The target is a winged helix-turn-helix domain-containing protein from Massilia. The binding site is a mostly helical surface, bordered by short strands and loops, that mixes aromatic and charged side chains.

Target sequence: MDDKDDKDDKDDDKAGRMDEGIAVKVRLLRGGKIAMGPGKADLLDAIGRTGSISAAARAMGMSYRRAWLLVDIMNRSFGAPLVRSAAGGSRGGGAKVTATGMQVLTHYRAMQAAASAAAGPHAAALSKLLRPGD

Starting design, an 89-residue minibinder: MSAATYGWPSRRDFYELLQKVRARGGADRARRREAVDELMAENRARLRAKGYSEEQLEDMRGHLQEVANMPAAEFDQVMLDFRRDLAER

Co-folded model of the target and the binder:
């Protein structure tokens, strides 16, 4: 499955419901692998909200095995684990985002926002070249 | 083991423990949860000898509990997903 090549499921978005504008995807690479990207950041955020890897996976529409793999990659990519097991959680129990995980998520979101802002003038120029709306 | 960064258990070790959880608990969620704690206790020395740290064993137990707590159909799907991944390696 080409999802193993670090595709963060953005091509799984429903293309028929596109708003006009730019979608900027930023990926942090380490050793030729994607250490952090939009899908992994969303998963980390979902784990923090739900307290559980299985609940986060359901919220994102992915299998537990896929979520498990993405967390394993993240935990191996940084100098400390981003996700640990924990007692409790909203439902189905057992995961928390570590202090390192929160730092990574915070910086990743800031990096994404900065990249989107910098791309704005070019997005505006390209929008003027798009075919007028149907 | 000696090359392990901080990380979760190997896919094979995790799957083998899930198989034992399935064998002991079957479709009974409560029995699967009990089986996780039994199996972690029974396998602790072996897993430590393979190089897993106490933190890794704690995480392994938590992940096994999360899967063991799933409805039976979902539990079985997780096992199938891991089995397919390992069979293709």
């Amino acid at each position: 499955m080409d999802d193993k090549d670090d595709k963060d499921d953005k091509d799984d978005d429903k293309a028929g419901r596109m708003d006009e504008g730019i979608a900027v995807k930023v990926r942090l690479l380490r050793g030729g692998k994607i250490a952090m990207g939009p899908g992994k950041a969303d998963l980390l955020d979902a784990i923090g909200r739900t307290g559980s890897i299985s609940a986060a996976a359901r919220a994102m529409g992915m299998s537990y095995r896929r979520a498990w793999l993405l967390v394993d990659i993240m935990n191996r990519s940084f100098g400390a684990p981003l996700v640990r097991s924990a007692a409790g959680g909203s439902r189905g129990g057992g995961a928390k985002v570590t202090a390192t995980g929160m730092q990574v998520l915070t910086h990743y979101r800031a990096m994404q926002a900065a990249a989107s802002a910098a791309a704005g003038p070019h997005a505006a120029a390209l929008s003027k070249l798009l075919r007028p709306g149907d | 083991m000696s090359a392990a960064t901080y990380g979760w258990p190997s896919r094979r070790d995790f799957y083998e423990l899930l198989q034992k959880v399935r064998a002991r608990g079957g479709a009974d969620r409560a029995r699967r949860r009990e089986a996780v704690d039994e199996l972690m206790a029974e396998n602790r020395a072996r897993l430590r000898a393979k190089g897993y740290s106490e933190e890794q064993l704690e995480d392994m137990r938590g992940h096994l509990q999360e899967v063991a707590n799933m409805p039976a159909a979902e539990f079985d799907q997780v096992m199938l997903d891991f089995r397919r991944d390992l069979a293709e390696r």

The structures and effects on binding described here all come from computation, not from measurement. Each mutant is made from the template, the best design so far, and compared with it.

What does aspartate in place of Glu66 do? This glutamate, in the binder's fourth helix, hydrogen-bonds to the target's Ser52, Ile53 and Ser54 and packs against the last two.

Result: The mutant is predicted to bind much more tightly and becomes the template. Asp66 hydrogen-bonds to both backbone and side chain of the target's Ser54 and packs against its Gly93, while binder Asn69 gains a hydrogen bond to the backbone of target Gly92. The shorter side chain probably lets the helix settle nearer this glycine-rich loop.

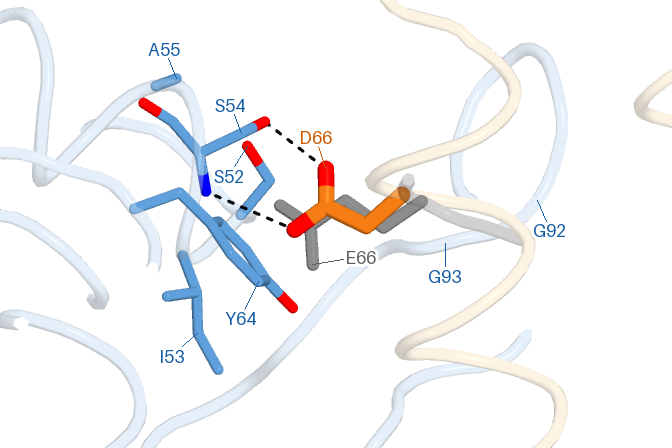
Aspartate in place of Glu66 near target Ser52, Ile53, Ser54 and Gly93, with the old side chain gray, the new one orange and target residues blue. These views use one predicted model apiece and draw its polar contacts as dashes; some don't hold up in repeat predictions, and the text doesn't count them.

What follows from proline in place of Arg29 and glutamine in place of His63? Arg29, in the binder's third helix, has no lasting target contact. His63, in the fourth, only grazes the target's Ile53, Tyr64 and Trp68.

Result: The modelled interface improves, and both mutations join the template. Gln63 packs against target Ile53 and hydrogen-bonds to target Tyr64 and Ser85, while Pro29 makes no steady contact. Binder Trp8 and Pro9 lose some packing. A flexible chain may fit position 63 better than a ring, but this pair cannot show which mutation is responsible.

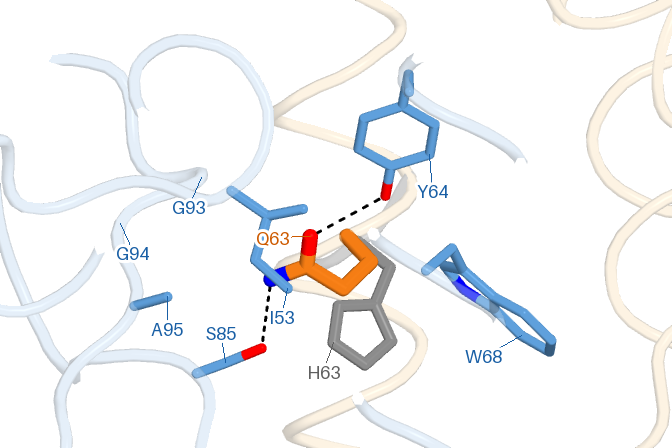
Glutamine in place of His63, among target Ile53, Tyr64, Trp68 and Ser85.

How does the binder fare with glutamate in place of both Arg11 and Asp81? Arg11, in the second helix, lies against the target's Trp68 and Leu69; Asp81, in the fifth, lies against its Arg65.

Result: Predicted binding is about the same, so the template stays. Glu11 forms a salt bridge with target Arg65 and still touches Trp68, and Glu81 keeps the old packing. The new bridge may merely offset the lost contact with target Leu69.

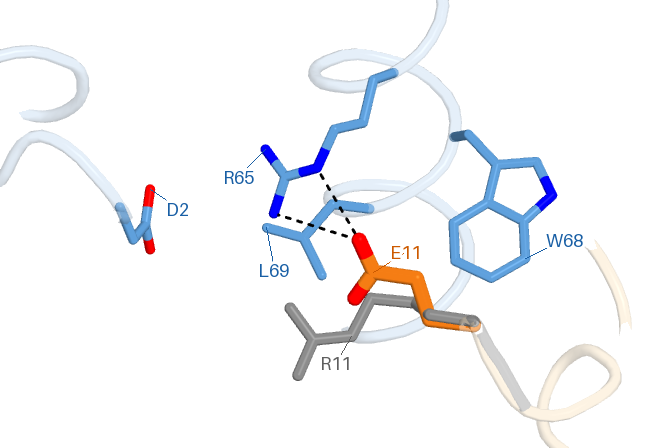
Glutamate in place of Arg11, near target Arg65, Trp68 and Leu69.

What about glutamate in place of Asp81 alone, where the aspartate rests on the target's Arg65?

Result: The mutation is predicted to be harmless, but brings no gain and is not kept. Glu81 rests on the same arginine with the same charge, so the extra length seems to matter little.

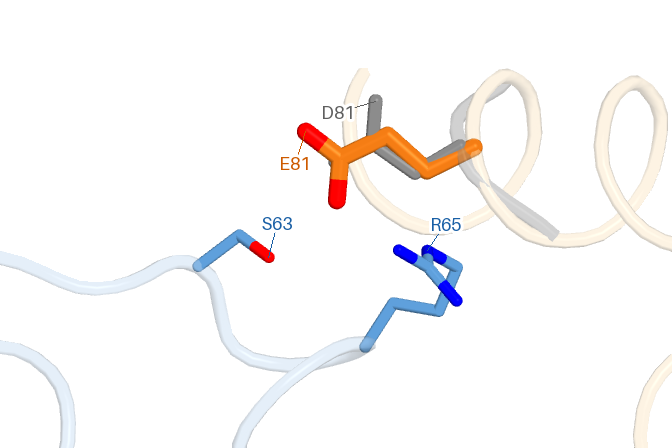
Glutamate in place of Asp81, beside target Ser63 and Arg65.

What happens with lysine in place of Tyr6 and glutamine in place of Glu88? Tyr6, in the binder's first helix, covers the target's loop residues Gly79, Ala80 and Pro81. Glu88, in the fifth helix, has no regular partner.

Result: The modelled interface is neither better nor worse, and the template stands. Lys6 only brushes target Asn75, and Gln88 stays free. The tyrosine's packing on the loop apparently contributes little.

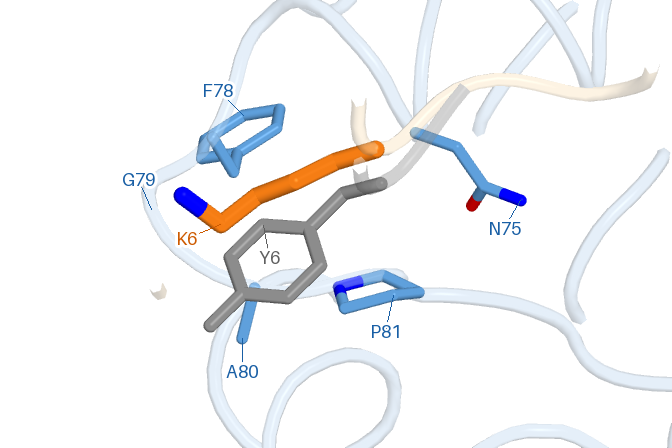
Lysine in place of Tyr6, near target Asn75, Gly79, Ala80 and Pro81.

What is the effect of tyrosine in place of Phe82? This ring, in the binder's fifth helix, packs against the target's Tyr64, Arg65 and Trp68.

Result: The mutant is predicted to bind far more weakly and is discarded. The binder shifts on the target. Tyr82 still touches target Trp68 and hydrogen-bonds to Asp72 and Arg76, but leaves Tyr64 and Arg65, and binder Trp8 comes away from target Ile53. The original spot probably suits a nonpolar ring and cannot accommodate the hydroxyl, whose new hydrogen bonds do not make up for the disrupted packing.

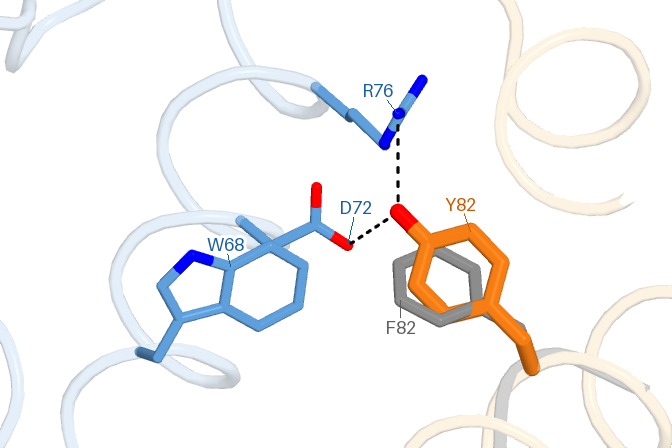
Tyrosine in place of Phe82 near target Trp68, Asp72 and Arg76, with the old binder superimposed on the new pose.

What does alanine in place of Glu58 do? In the template, this fourth-helix residue hardly reaches the target's Ser85.

Result: Predicted binding holds level, and the mutation is left out. Ala58 has the same faint contact, and binder Pro9 regains packing on target Trp68. The glutamate's salt bridge to target Arg84 in the starting design was already gone, so there was probably little to lose.

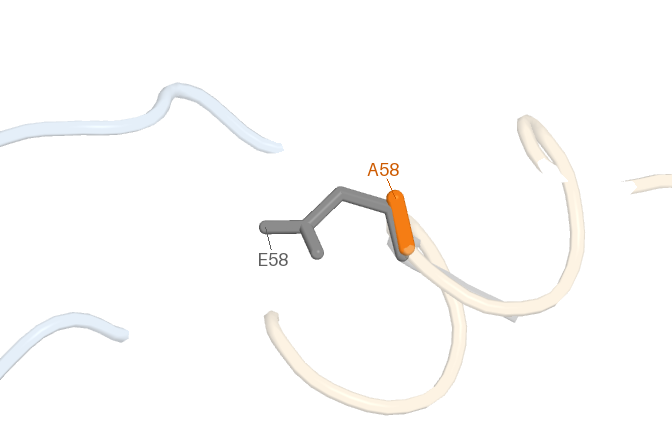
Alanine in place of Glu58, with no target residue near enough to show.

What comes of asparagine in place of Asp66 and serine in place of Arg89? Asp66 hydrogen-bonds to the target's Ile53 and Ser54 and packs on Ser54 and Gly93. Arg89, the binder's last residue, grazes target Lys4.

Result: The pair is predicted to be harmless, though no better than the template, which stays. Asn66 hydrogen-bonds to target Ser54 and the Gly93 backbone; Ser89 has no steady contact. Since asparagine matches aspartate in size, a short polar side chain seems to matter more here than negative charge.

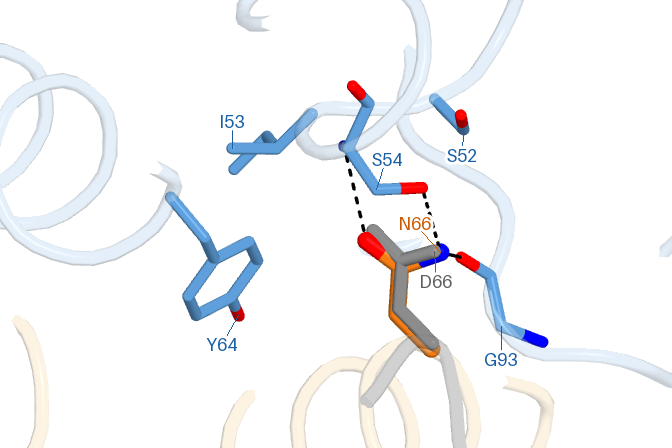
Asparagine in place of Asp66, near target Ile53, Ser54 and Gly93.

How do leucine in place of Arg33 and aspartate in place of Glu74 affect the interface? Arg33, in the binder's third helix, sits against the target's like-charged Arg91. Glu74, in the fifth, forms a salt bridge with target Arg58.

Result: The modelled interface is no better or worse overall, and neither mutation is kept. Leu33 barely meets target Arg91, and Asp74 loses the bridge. Binder Gln65 and Asn69 gain hydrogen bonds to target Gly93 and Arg91, respectively. Relieved repulsion may balance the lost bridge, or both may be minor.

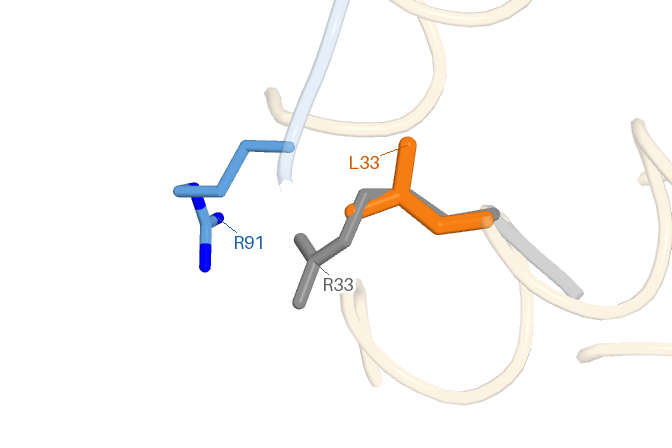
Leucine in place of Arg33, beside target Arg91.

What does glutamate in place of Arg11 do by itself, where the arginine packs on the target's Trp68 and Leu69?

Result: Predicted binding barely moves, and the template is retained. Glu11 again touches target Trp68 and pairs with Arg65. That arginine already has a salt bridge with binder Asp85, which may be why another adds little.

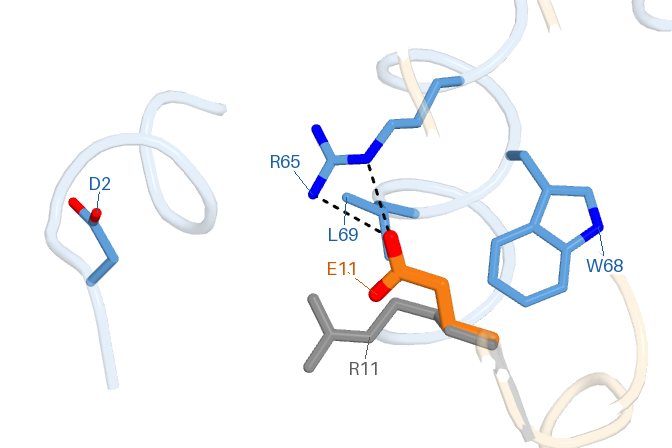
Glutamate in place of Arg11 as a single mutation, near target Arg65, Trp68 and Leu69.

And valine in place of Arg11, with histidine in place of Arg89? The first arginine lies on the target's Trp68 and Leu69, and the second just reaches its Lys4.

Result: These mutations are predicted to be neutral and are set aside. Val11 keeps contact with target Trp68, while His89 has no steady partner. Binder Gln63 switches its hydrogen bond from target Tyr64 to Trp68. Position 11 appears to accept either charge, or none.

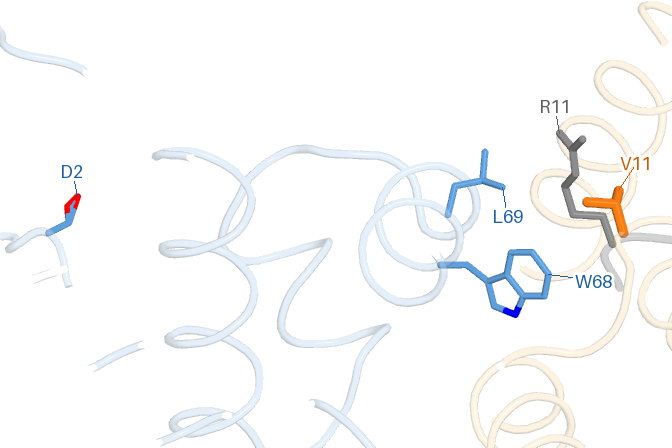
Valine in place of Arg11, near target Trp68 and Leu69.

What happens with glutamate in place of Arg61, a residue of the binder's fourth helix with no steady target contact?

Result: The reversal of charge is predicted to be harmless, and the template is unchanged. Glu61 also stays clear of the target, the likely reason. Binder Tyr6 slips off target Gly79 and Ala80 at no evident cost.

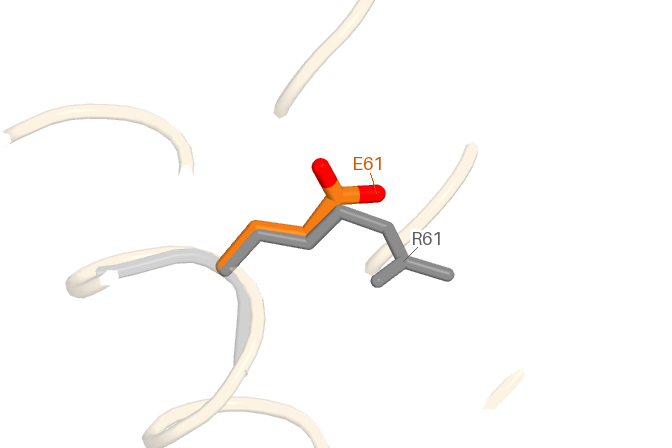
Glutamate in place of Arg61, with no target residue within drawing distance.

What about arginine in place of Glu88, which sits near the binder's end without a lasting partner on the target?

Result: The mutant is predicted to bind about as tightly and is not adopted. Arg88 finds no partner either, so its charge probably has little bearing. Binder Tyr6 loses its contact with target Gly79.

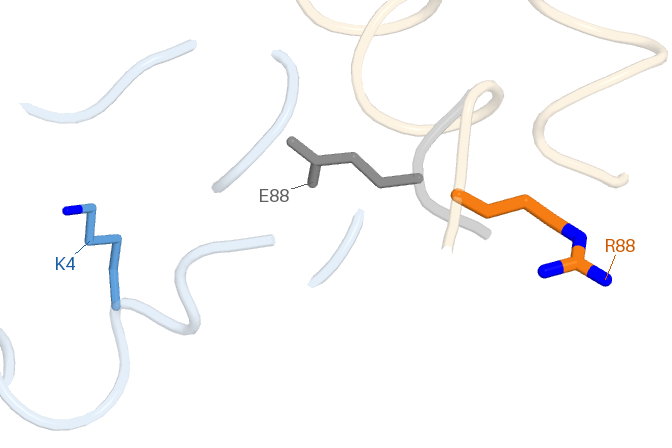
Arginine in place of Glu88, with target Lys4 nearby.

What follows from lysine in place of Tyr6 and tryptophan in place of Phe14? Tyr6 lies over the target's Gly79 to Pro81, and Phe14, in the binder's second helix, packs on target Trp68.

Result: The modelled interface stays comparable, so the template remains. Lys6 again only skims target Asn75, and Trp14 keeps the packing on Trp68. Binder Trp8 gains a hydrogen bond to that tryptophan's backbone, while binder Gln63 loses its bond to target Tyr64. Either aromatic ring seems to serve at position 14.

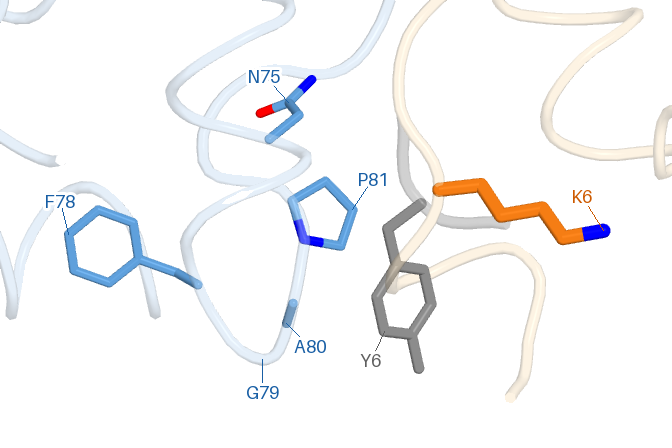
Lysine in place of Tyr6, near target Asn75 and the loop from Phe78 to Pro81.

What does methionine in place of Gln63 do? The glutamine packs on the target's Ile53 and hydrogen-bonds to its Tyr64 and Ser85.

Result: The mutation is predicted to be neither helpful nor harmful, and Gln63 stays. Met63 gives up those hydrogen bonds and packs on target Trp68. Nonpolar packing can apparently stand in for them, suggesting that a flexible chain of about this length is what counts.

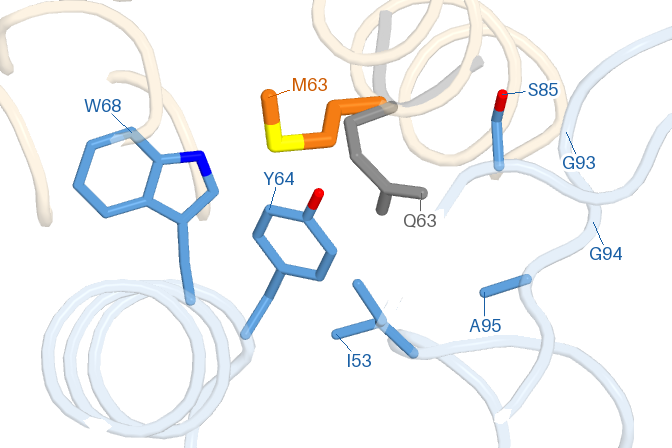
Methionine in place of Gln63, among target Ile53, Tyr64, Trp68 and Ser85.

How does the binder fare with threonine in place of Val78 and tryptophan in place of Arg89? Val78, in the fifth helix, packs on the target's Tyr64; Arg89 lightly touches its Lys4.

Result: Predicted binding is essentially unchanged, and neither mutation goes forward. Thr78 preserves the packing, probably because it shares valine's branched shape, and Trp89 finds no steady contact. Binder Tyr6 trades target Gly79 and Ala80 for Asn75 and Arg84.

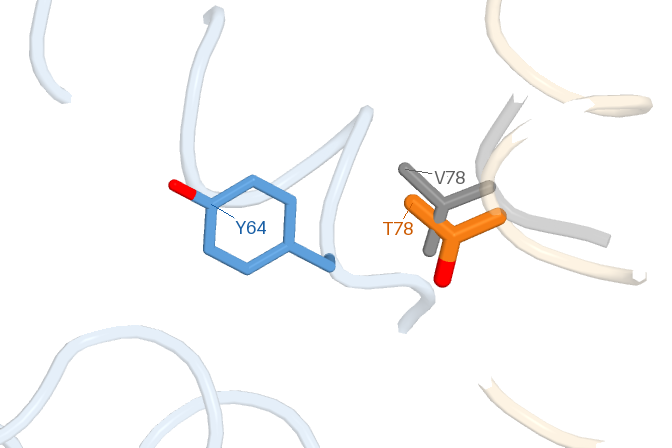
Threonine in place of Val78, against target Tyr64.

What is the effect of serine in place of Arg11 and glutamine in place of Phe82? Arg11 contacts the target's Trp68 and Leu69, while Phe82 spans its Tyr64, Arg65 and Trp68.

Result: The modelled interface deteriorates, and the template is kept. Ser11 scarcely touches target Arg65 and Trp68, Gln82 packs only on Arg65, and binder Trp8 loses its backbone hydrogen bond to target Asp72. Losing the phenyl ring is the likelier cause, given the tolerance seen at position 11, but the two mutations are not separated and both reduce contact with target Trp68.

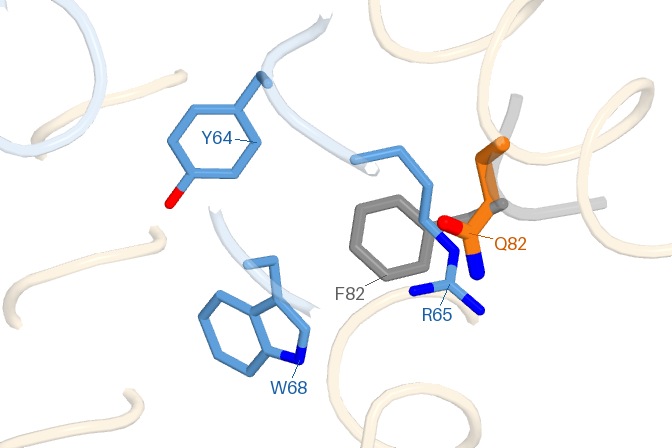
Glutamine in place of Phe82, near target Tyr64, Arg65 and Trp68.

The best design overall carries Pro29, Gln63 and Asp66. It is predicted to bind much more tightly than the starting design, and its interface is modelled with confidence.

Final sequence: MSAATYGWPSRRDFYELLQKVRARGGADPARRREAVDELMAENRARLRAKGYSEEQLEDMRGQLQDVANMPAAEFDQVMLDFRRDLAER

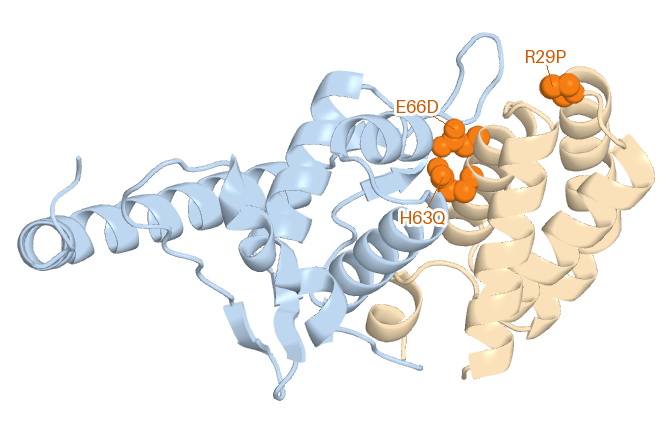
The final complex, with the target pale blue, the binder pale orange and side chains that differ from the start as orange spheres.

The predictions favor a binder that packs closely on the target's Tyr64, Arg65 and Trp68. Phenylalanine at binder position 82 touches all three, supported by an aromatic ring at 14 and a small branched residue at 78. They also favor a short polar side chain at 66, aspartate or asparagine, facing target Ser54 and Gly93, and a flexible glutamine or methionine at 63. Binder Trp8 contacts target Ile53, Trp68 and Val71, and binder Asp59 and Asp85 form salt bridges with target Arg84 and Arg65, respectively, though these three binder residues are never varied.

The choices to avoid, on these predictions, are the longer glutamate at 66, tyrosine at 82 and probably glutamine there too. The substitutions tried at binder positions 6, 58, 61, 88 and 89 make little predicted difference, as does an extra salt bridge from position 11.